How do you bind a surface that mixes oily side chains with positive charge? That is the problem posed by this site on a DUF4258 domain-containing protein, where hydrophobic residues and an exposed stretch of backbone share the surface with arginines and a lysine.

Here is the target: MPRLTKHSITRLEQRCGVSKKNAPTVAKRAFKRGITHAETHGNLHRFLDTLYLSQKKGTNMRIYGNAVYVFKEDVLITVINIPKNLMEDVKELKKMKGIS

And here is our starting minibinder, 68 residues long: SKEENFEKFVQGYIIFNHAIDEGKEEKFEELLDLGFSPKIVELAKKYAKEDDYDEFYEEAMKAFKELQ

Predicted starting complex, target first:
Amino acid sequence: MPRLTKHSITRLEQRCGVSKKNAPTVAKRAFKRGITHAETHGNLHRFLDTLYLSQKKGTNMRIYGNAVYVFKEDVLITVINIPKNLMEDVKELKKMKGIS
Amino acid sequence: SKEENFEKFVQGYIIFNHAIDEGKEEKFEELLDLGFSPKIVELAKKYAKEDDYDEFYEEAMKAFKELQ
């Protein structure tokens, strides 16, 4: 079960509209059901490559909803909104995986 | 090229997020190296204080459209 930093709880509320009460549940869903970096293609994959290289080593990422959930091991460290020009790519990938 | 503008846009978007998350205003100066104007750098600092991704996204897209 993922743990959350104080920072990540704040970012979930600010960036995703997720209440502090719901943050653990949403982080768990993102960790278990989110689209992994390896599952992405095209410009979305290039975005995640660049994001990964900009971070400290050992992070792993999940796309869930409209954001990238950035984990280190099982700790959610932040969420980053996906640029609007990449959201069509996210929509297509969710459709291929059967996620709405 | 459009591919180079895409890469610069993505790097700028990520720098914007990291500057906010780390509280490091000096990271906004890296935007100049990517081709953002000094005007856009100052606006990025303003939007960072408000955590306003949408406004930064729109200004960044406008800037790279103008650089092509």

Every structure and effect on binding here is a computed guess, presumably reasonable, but never measured.

The binder's first helix lays Val10, Tyr13 and Ile14 against target Phe47, while its Asp21 pairs with target Arg11 and Arg15. Its fourth helix reaches target Lys84. All mutations are in the binder, and each candidate is built on, and compared with, the best design so far.

We begin with F9Y and N17Y, and predicted binding is improved. Binder position 9 rests on target Pro83 with either ring, while position 17 moves from target Ile80 to Arg15. An aromatic ring is a good partner for arginine, though either mutation could be responsible. We keep both.

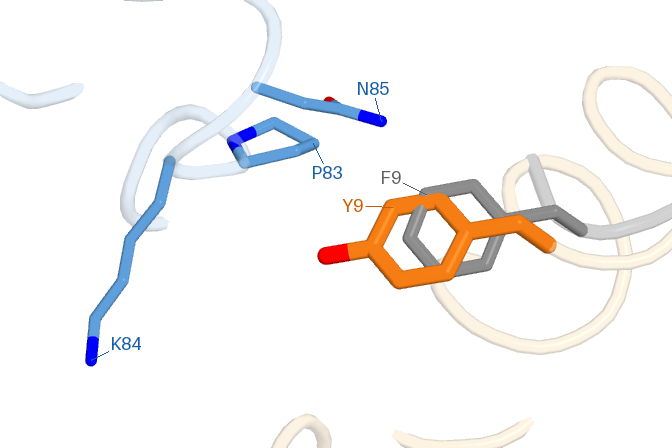
F9Y near target Pro83, with the old side chain gray, the new one orange and target residues blue. Only one of the repeated predictions is pictured each time, with dashes for its possible hydrogen bonds; only those that persist from model to model count as bonds in the text.

Next come Y13L and I20Q, which are predicted to diminish binding sharply. No reliable pose emerges. Binder Ile20 only grazed the target, but Tyr13 lay against target Phe47 and Pro83 and hydrogen-bonded to the Asn81 backbone, so its loss is the likelier cause.

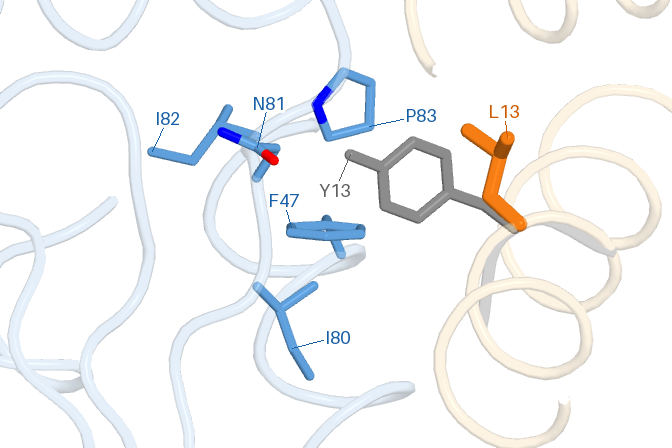
Y13L among target Phe47, Asn81 and Pro83.

With F6H, Y13R and Y17Q, predicted binding is much weaker, again without a dependable pose. The binder gives up rings that touched target Leu86, Phe47 and Arg15, and more polar side chains probably cover those surfaces poorly.

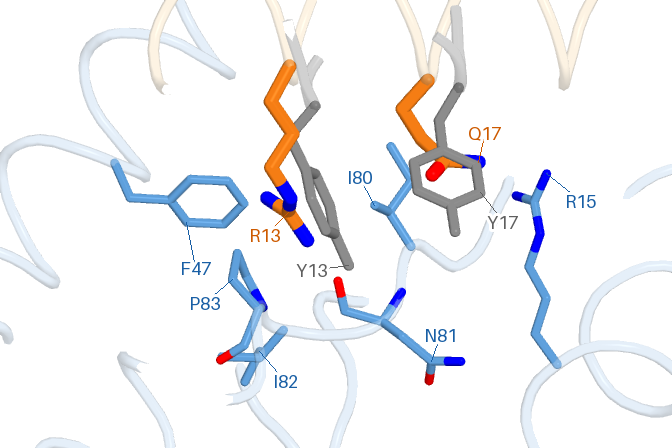
Y13R and Y17Q, laid onto the earlier pose, near target Arg15 and Phe47.

Now take E3R, E7S and D54E. Predicted binding is greatly reduced, and the binder's placement is uncertain. Its Glu3 and Glu7 formed salt bridges with target Arg46, so removing both acids and adding a positive charge may turn attraction into repulsion. Binder Asp54 only brushed target Lys84.

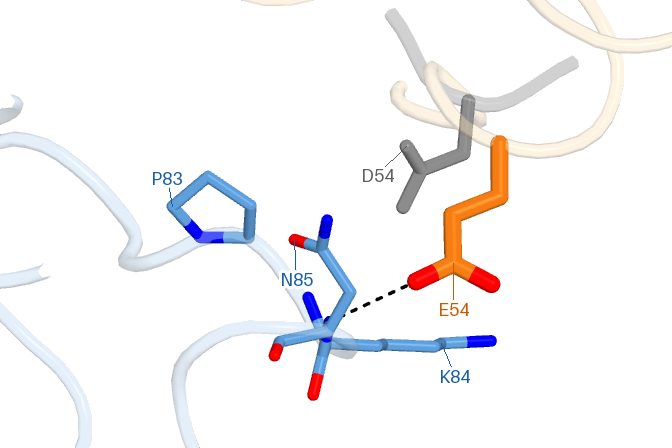
D54E beside target Lys84.

D21E and D51E together leave predicted binding far weaker, with no convincing pose. Binder Asp21 engaged target His7, Arg11, Arg15 and Thr78, and binder Asp51 also paired with that Arg15. Charge is preserved, which suggests that length matters at one position or both.

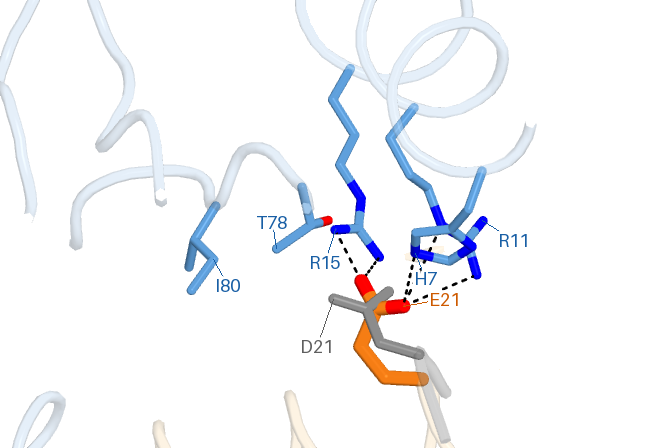
D21E among target His7, Arg11, Arg15 and Thr78.

H18N, on its own, is predicted to boost binding. The histidine hydrogen-bonded to target Ser54 and leaned on Gln55, whereas the asparagine hydrogen-bonds to both. A compact amide seems to suit this polar edge, and we carry it forward.

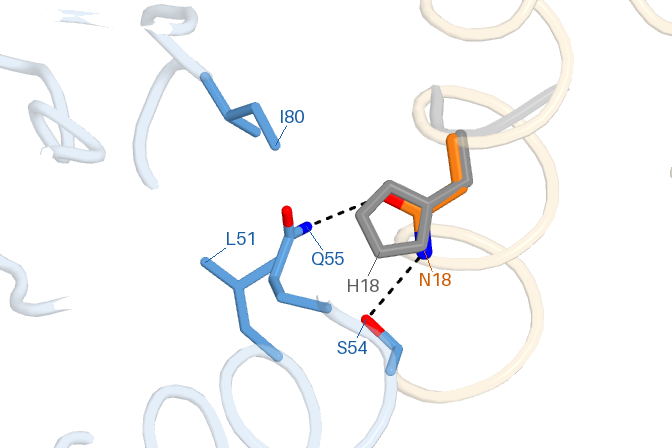
H18N beside target Ser54 and Gln55.

What about V10L and Y53Q? Predicted binding drops steeply. Binder Leu10 keeps target Phe47 but loses Thr50, while binder Gln53 reaches target Asn81, where the tyrosine had no steady partner. These contacts hardly explain so large a loss.

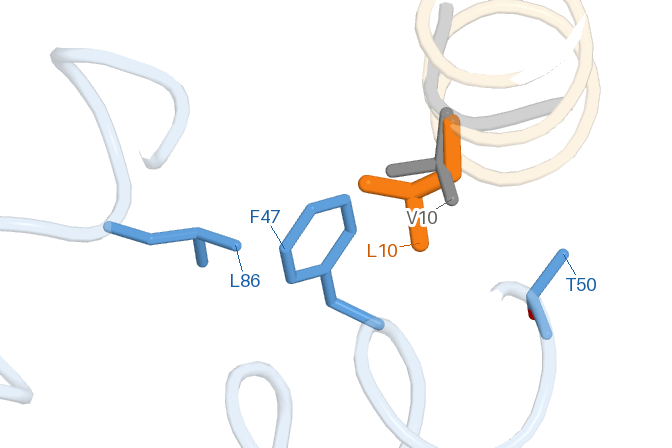
V10L near target Phe47 and Thr50.

The next candidate combines V10L with Q11K and Y57E, and predicted binding is stronger. Binder Leu10 lies against target Arg46 and Phe47, and position 11 still only grazes target Thr50. Binder Glu57 replaces an unengaged tyrosine, forming a salt bridge with target Lys84 and a hydrogen bond to its backbone. That pairing plausibly helps, and leucine is evidently tolerated at position 10. All three mutations stay.

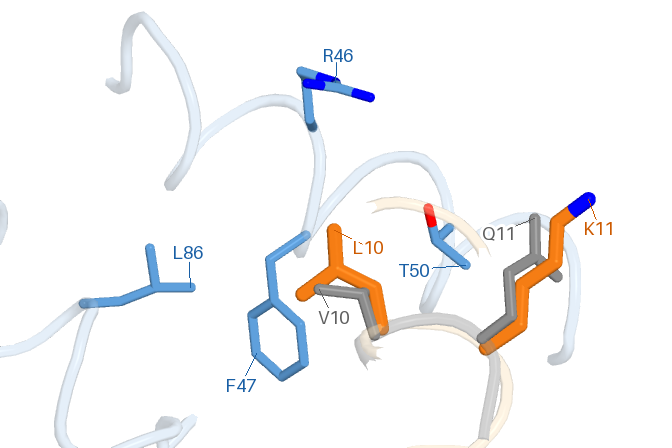
V10L and Q11K near target Arg46, Phe47 and Thr50.

With F6R, E7Q and Y53H, predicted binding is sharply reduced. Binder position 6 still touches target Asn43, but His53 loses the tyrosine's packing and hydrogen bond with target Arg15. Making the binder more positive near target Arg46 may also hurt.

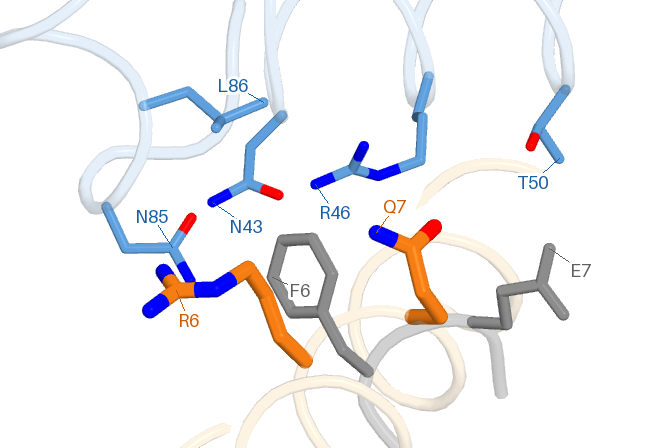
F6R and E7Q near target Asn43 and Arg46.

Then we have G12A, D54E and F64Y, which improve predicted binding. Binder positions 12 and 64 have no steady target contact before or after, and position 54 loses its salt bridge to target Lys84. Elsewhere, binder Tyr17 gains a hydrogen bond to target Asn81. The cause is unclear, though alanine may steady the helix better than glycine. We keep all three.

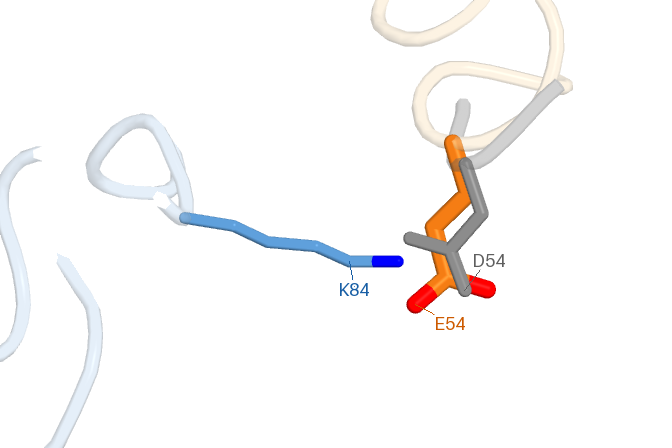
D54E beside target Lys84.

Consider Y13F and E54K: predicted binding is much weaker. Binder Phe13 keeps the ring's packing but lacks the hydroxyl that bonded to the backbone of target Asn81. Binder Lys54 makes no steady contact and replaces an acid near target Lys84. Either change could be costly.

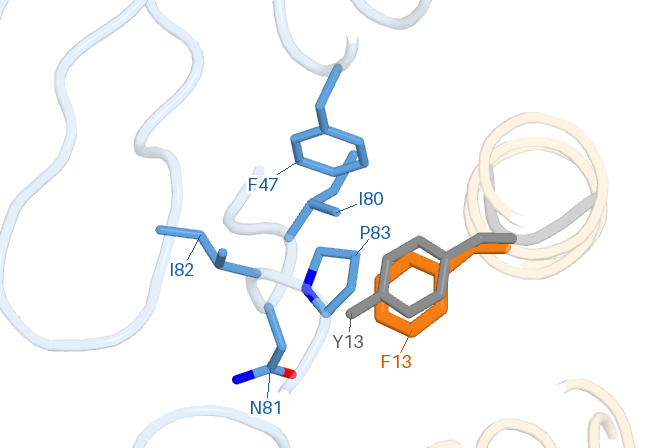
Y13F among target Phe47, Asn81 and Pro83.

E7L, I20Q and D51E are predicted to diminish binding greatly. The pose shifts, and none of the new side chains holds on to the target. Binder Asp51's salt bridge to target Arg15 is gone, but with the whole binder moving, we cannot single out a cause.

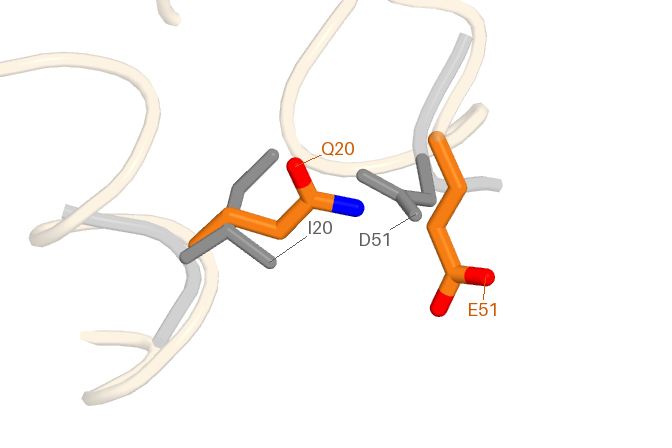
D51E and I20Q, with the old binder laid onto the new pose.

Pair I20Q with A60L, and predicted binding is improved. Where isoleucine only skimmed the target's arginines, binder Gln20 lies along target Arg11, bonds to it through backbone, and hydrogen-bonds to target Arg15. An amide plausibly suits these donors, although binder Leu60, with no steady target contact, could help through the fold. Both join the best design so far.

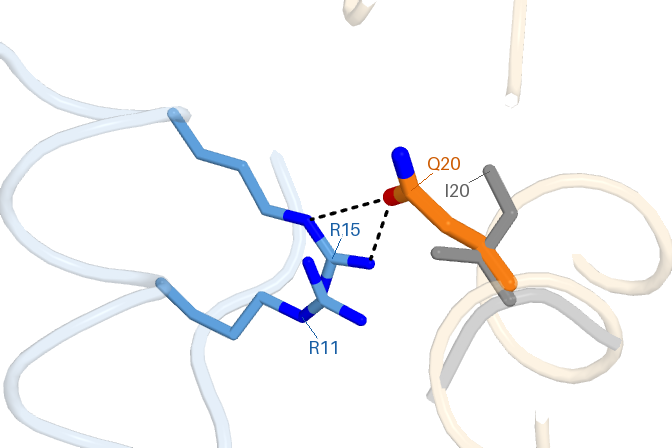
I20Q beside target Arg11 and Arg15.

With L10E, Y17G and Y53H, predicted binding falls a long way. Binder Glu10 gains a salt bridge to target Arg46, and binder His53 hydrogen-bonds to target Arg15. But glycine gives up the ring that covered target Arg15, Ile80 and Asn81, and a charge against target Phe47 is probably unwelcome.

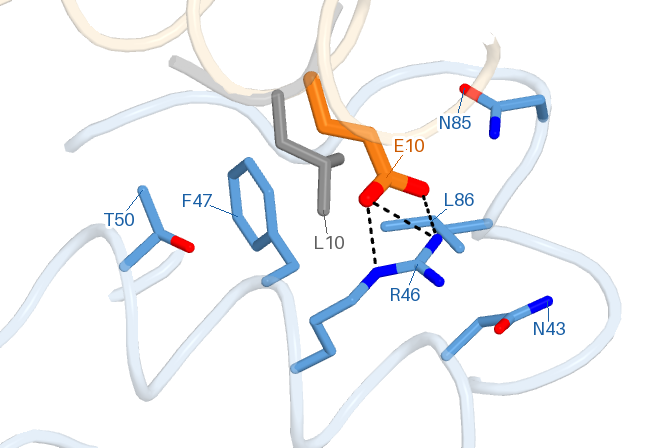
L10E near target Arg46 and Phe47.

Another candidate carries E3R, L10E and Y17L, and its predicted binding is far weaker. Binder Arg3 loses the hold on target Arg46, although Glu10 pairs with that residue. Binder Leu17 still touches target Arg15 and Ile80 but loses Asn81. The new salt bridge apparently cannot make up the difference.

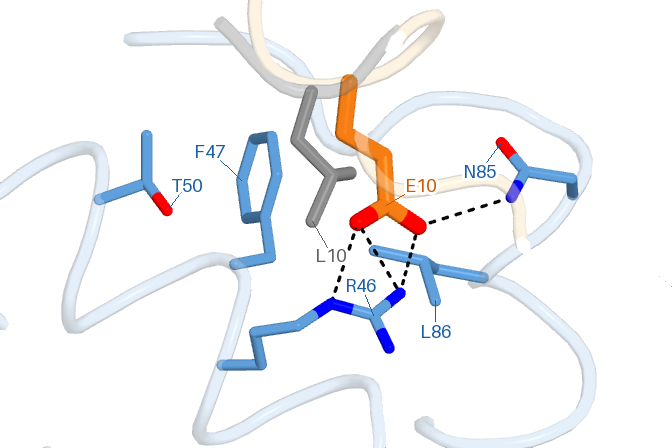
L10E among target Arg46, Phe47, Asn85 and Leu86.

F6L and Y13L strongly reduce predicted binding, leaving no trustworthy pose. Binder Phe6 rested on target Asn43, and binder Tyr13 on target Phe47, Asn81 and Pro83. Leucine preserves hydrophobicity, so the missing rings or the hydroxyl probably matter.

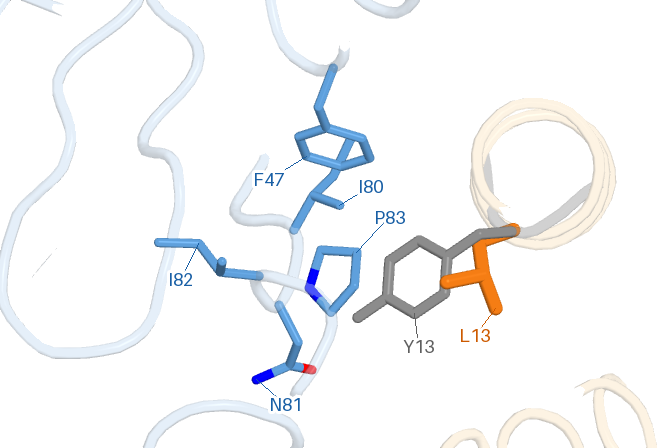
Y13L near target Phe47, Asn81 and Pro83.

Now Y9R alone: predicted binding is greatly reduced. The tyrosine only brushed target Pro83 and Asn85, and the arginine brushes just the latter, so direct contacts explain little. Perhaps the ring supports the binder's fold, or the added charge is repelled.

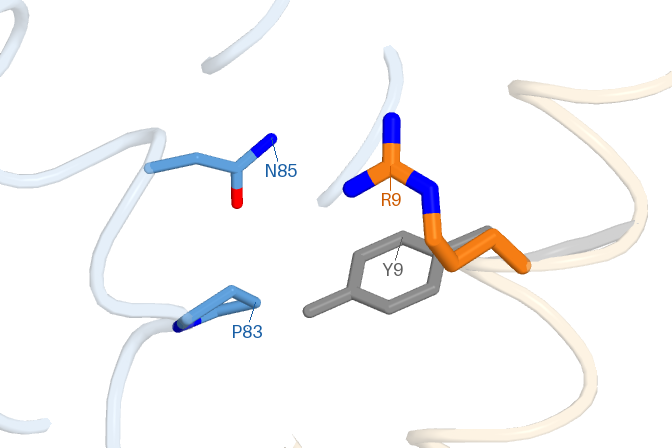
Y9R beside target Pro83 and Asn85.

E3S, Y17N and Q20I make predicted binding much weaker. Binder Ser3 hydrogen-bonds to target Arg46 but cannot form a salt bridge. Binder Asn17 retains only target Ile80, and binder Ile20 loses the hydrogen bond to target Arg15. These losses may add up.

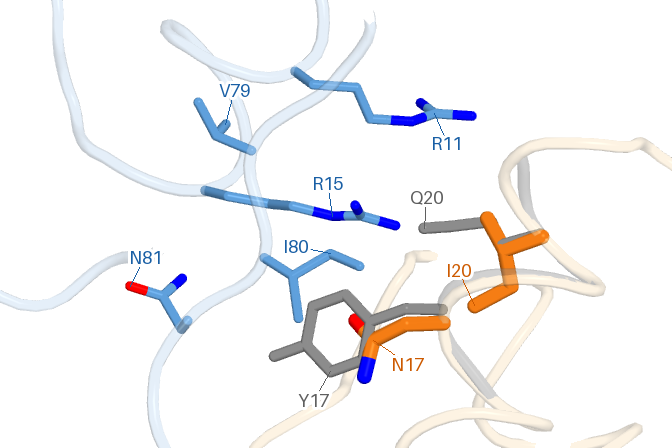
Y17N and Q20I near target Arg11, Arg15, Ile80 and Asn81.

Y17Q, D21L and D51Q are predicted to diminish binding substantially. Binder Gln17 still engages target Arg15 and Asn81, and position 51 had little contact to lose. The main suspect is binder Leu21, which touches target Arg11 and Arg15 without balancing their charge and forfeits the hydrogen bonds to target His7 and Thr78.

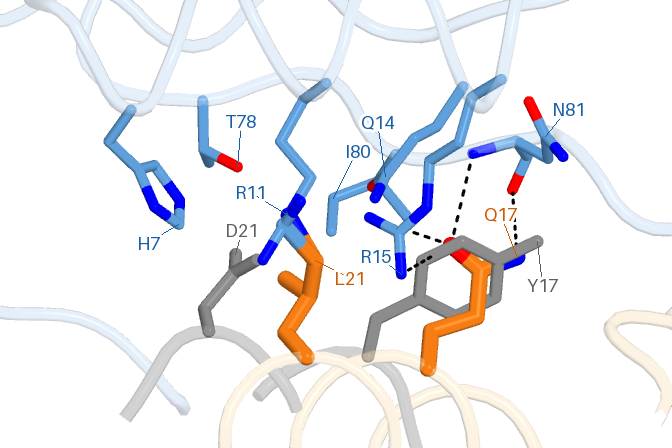
D21L and Y17Q among target His7, Arg11, Arg15, Thr78 and Asn81.

The best design overall is therefore the one that added I20Q and A60L. It also carries F9Y, V10L, Q11K, G12A, N17Y, H18N, D54E, Y57E and F64Y. Its predicted binding is far stronger than at the start, and its interface is modelled with confidence.

Here is its sequence: SKEENFEKYLKAYIIFYNAQDEGKEEKFEELLDLGFSPKIVELAKKYAKEDDYEEFEEELMKAYKELQ

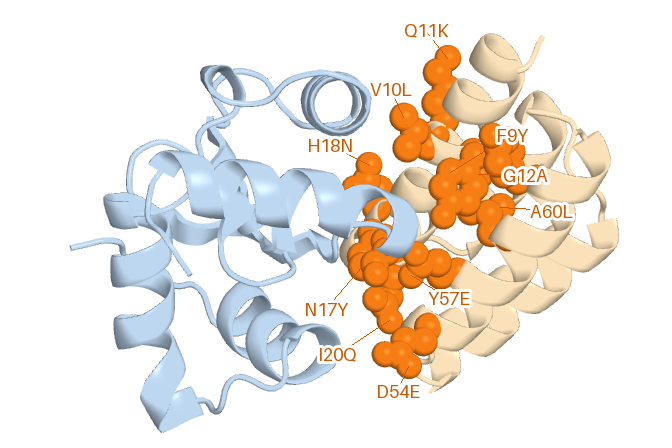
The final complex, with the target pale blue, the binder pale orange and the mutated side chains as orange spheres.

So what does this target want? The predictions favor a helix with hydrophobic side chains at binder positions 10 and 14 against target Phe47, and tyrosines at 13 and 17 that both pack and hydrogen-bond around target Asn81. They favor aspartate at binder position 21 and glutamine at 20 facing target Arg11 and Arg15, and asparagine at 18 for target Ser54 and Gln55. Acids at binder positions 3 and 57 meet target Arg46 and Lys84.

They disfavor arginine at binder positions 3, 6, 9 and 13, glutamate at 10, replacing the tyrosines at 13 or 17, and lengthening or removing the acid at 21. Only H18N and Y9R are tested alone, so the other preferences remain inferences from mutations made together.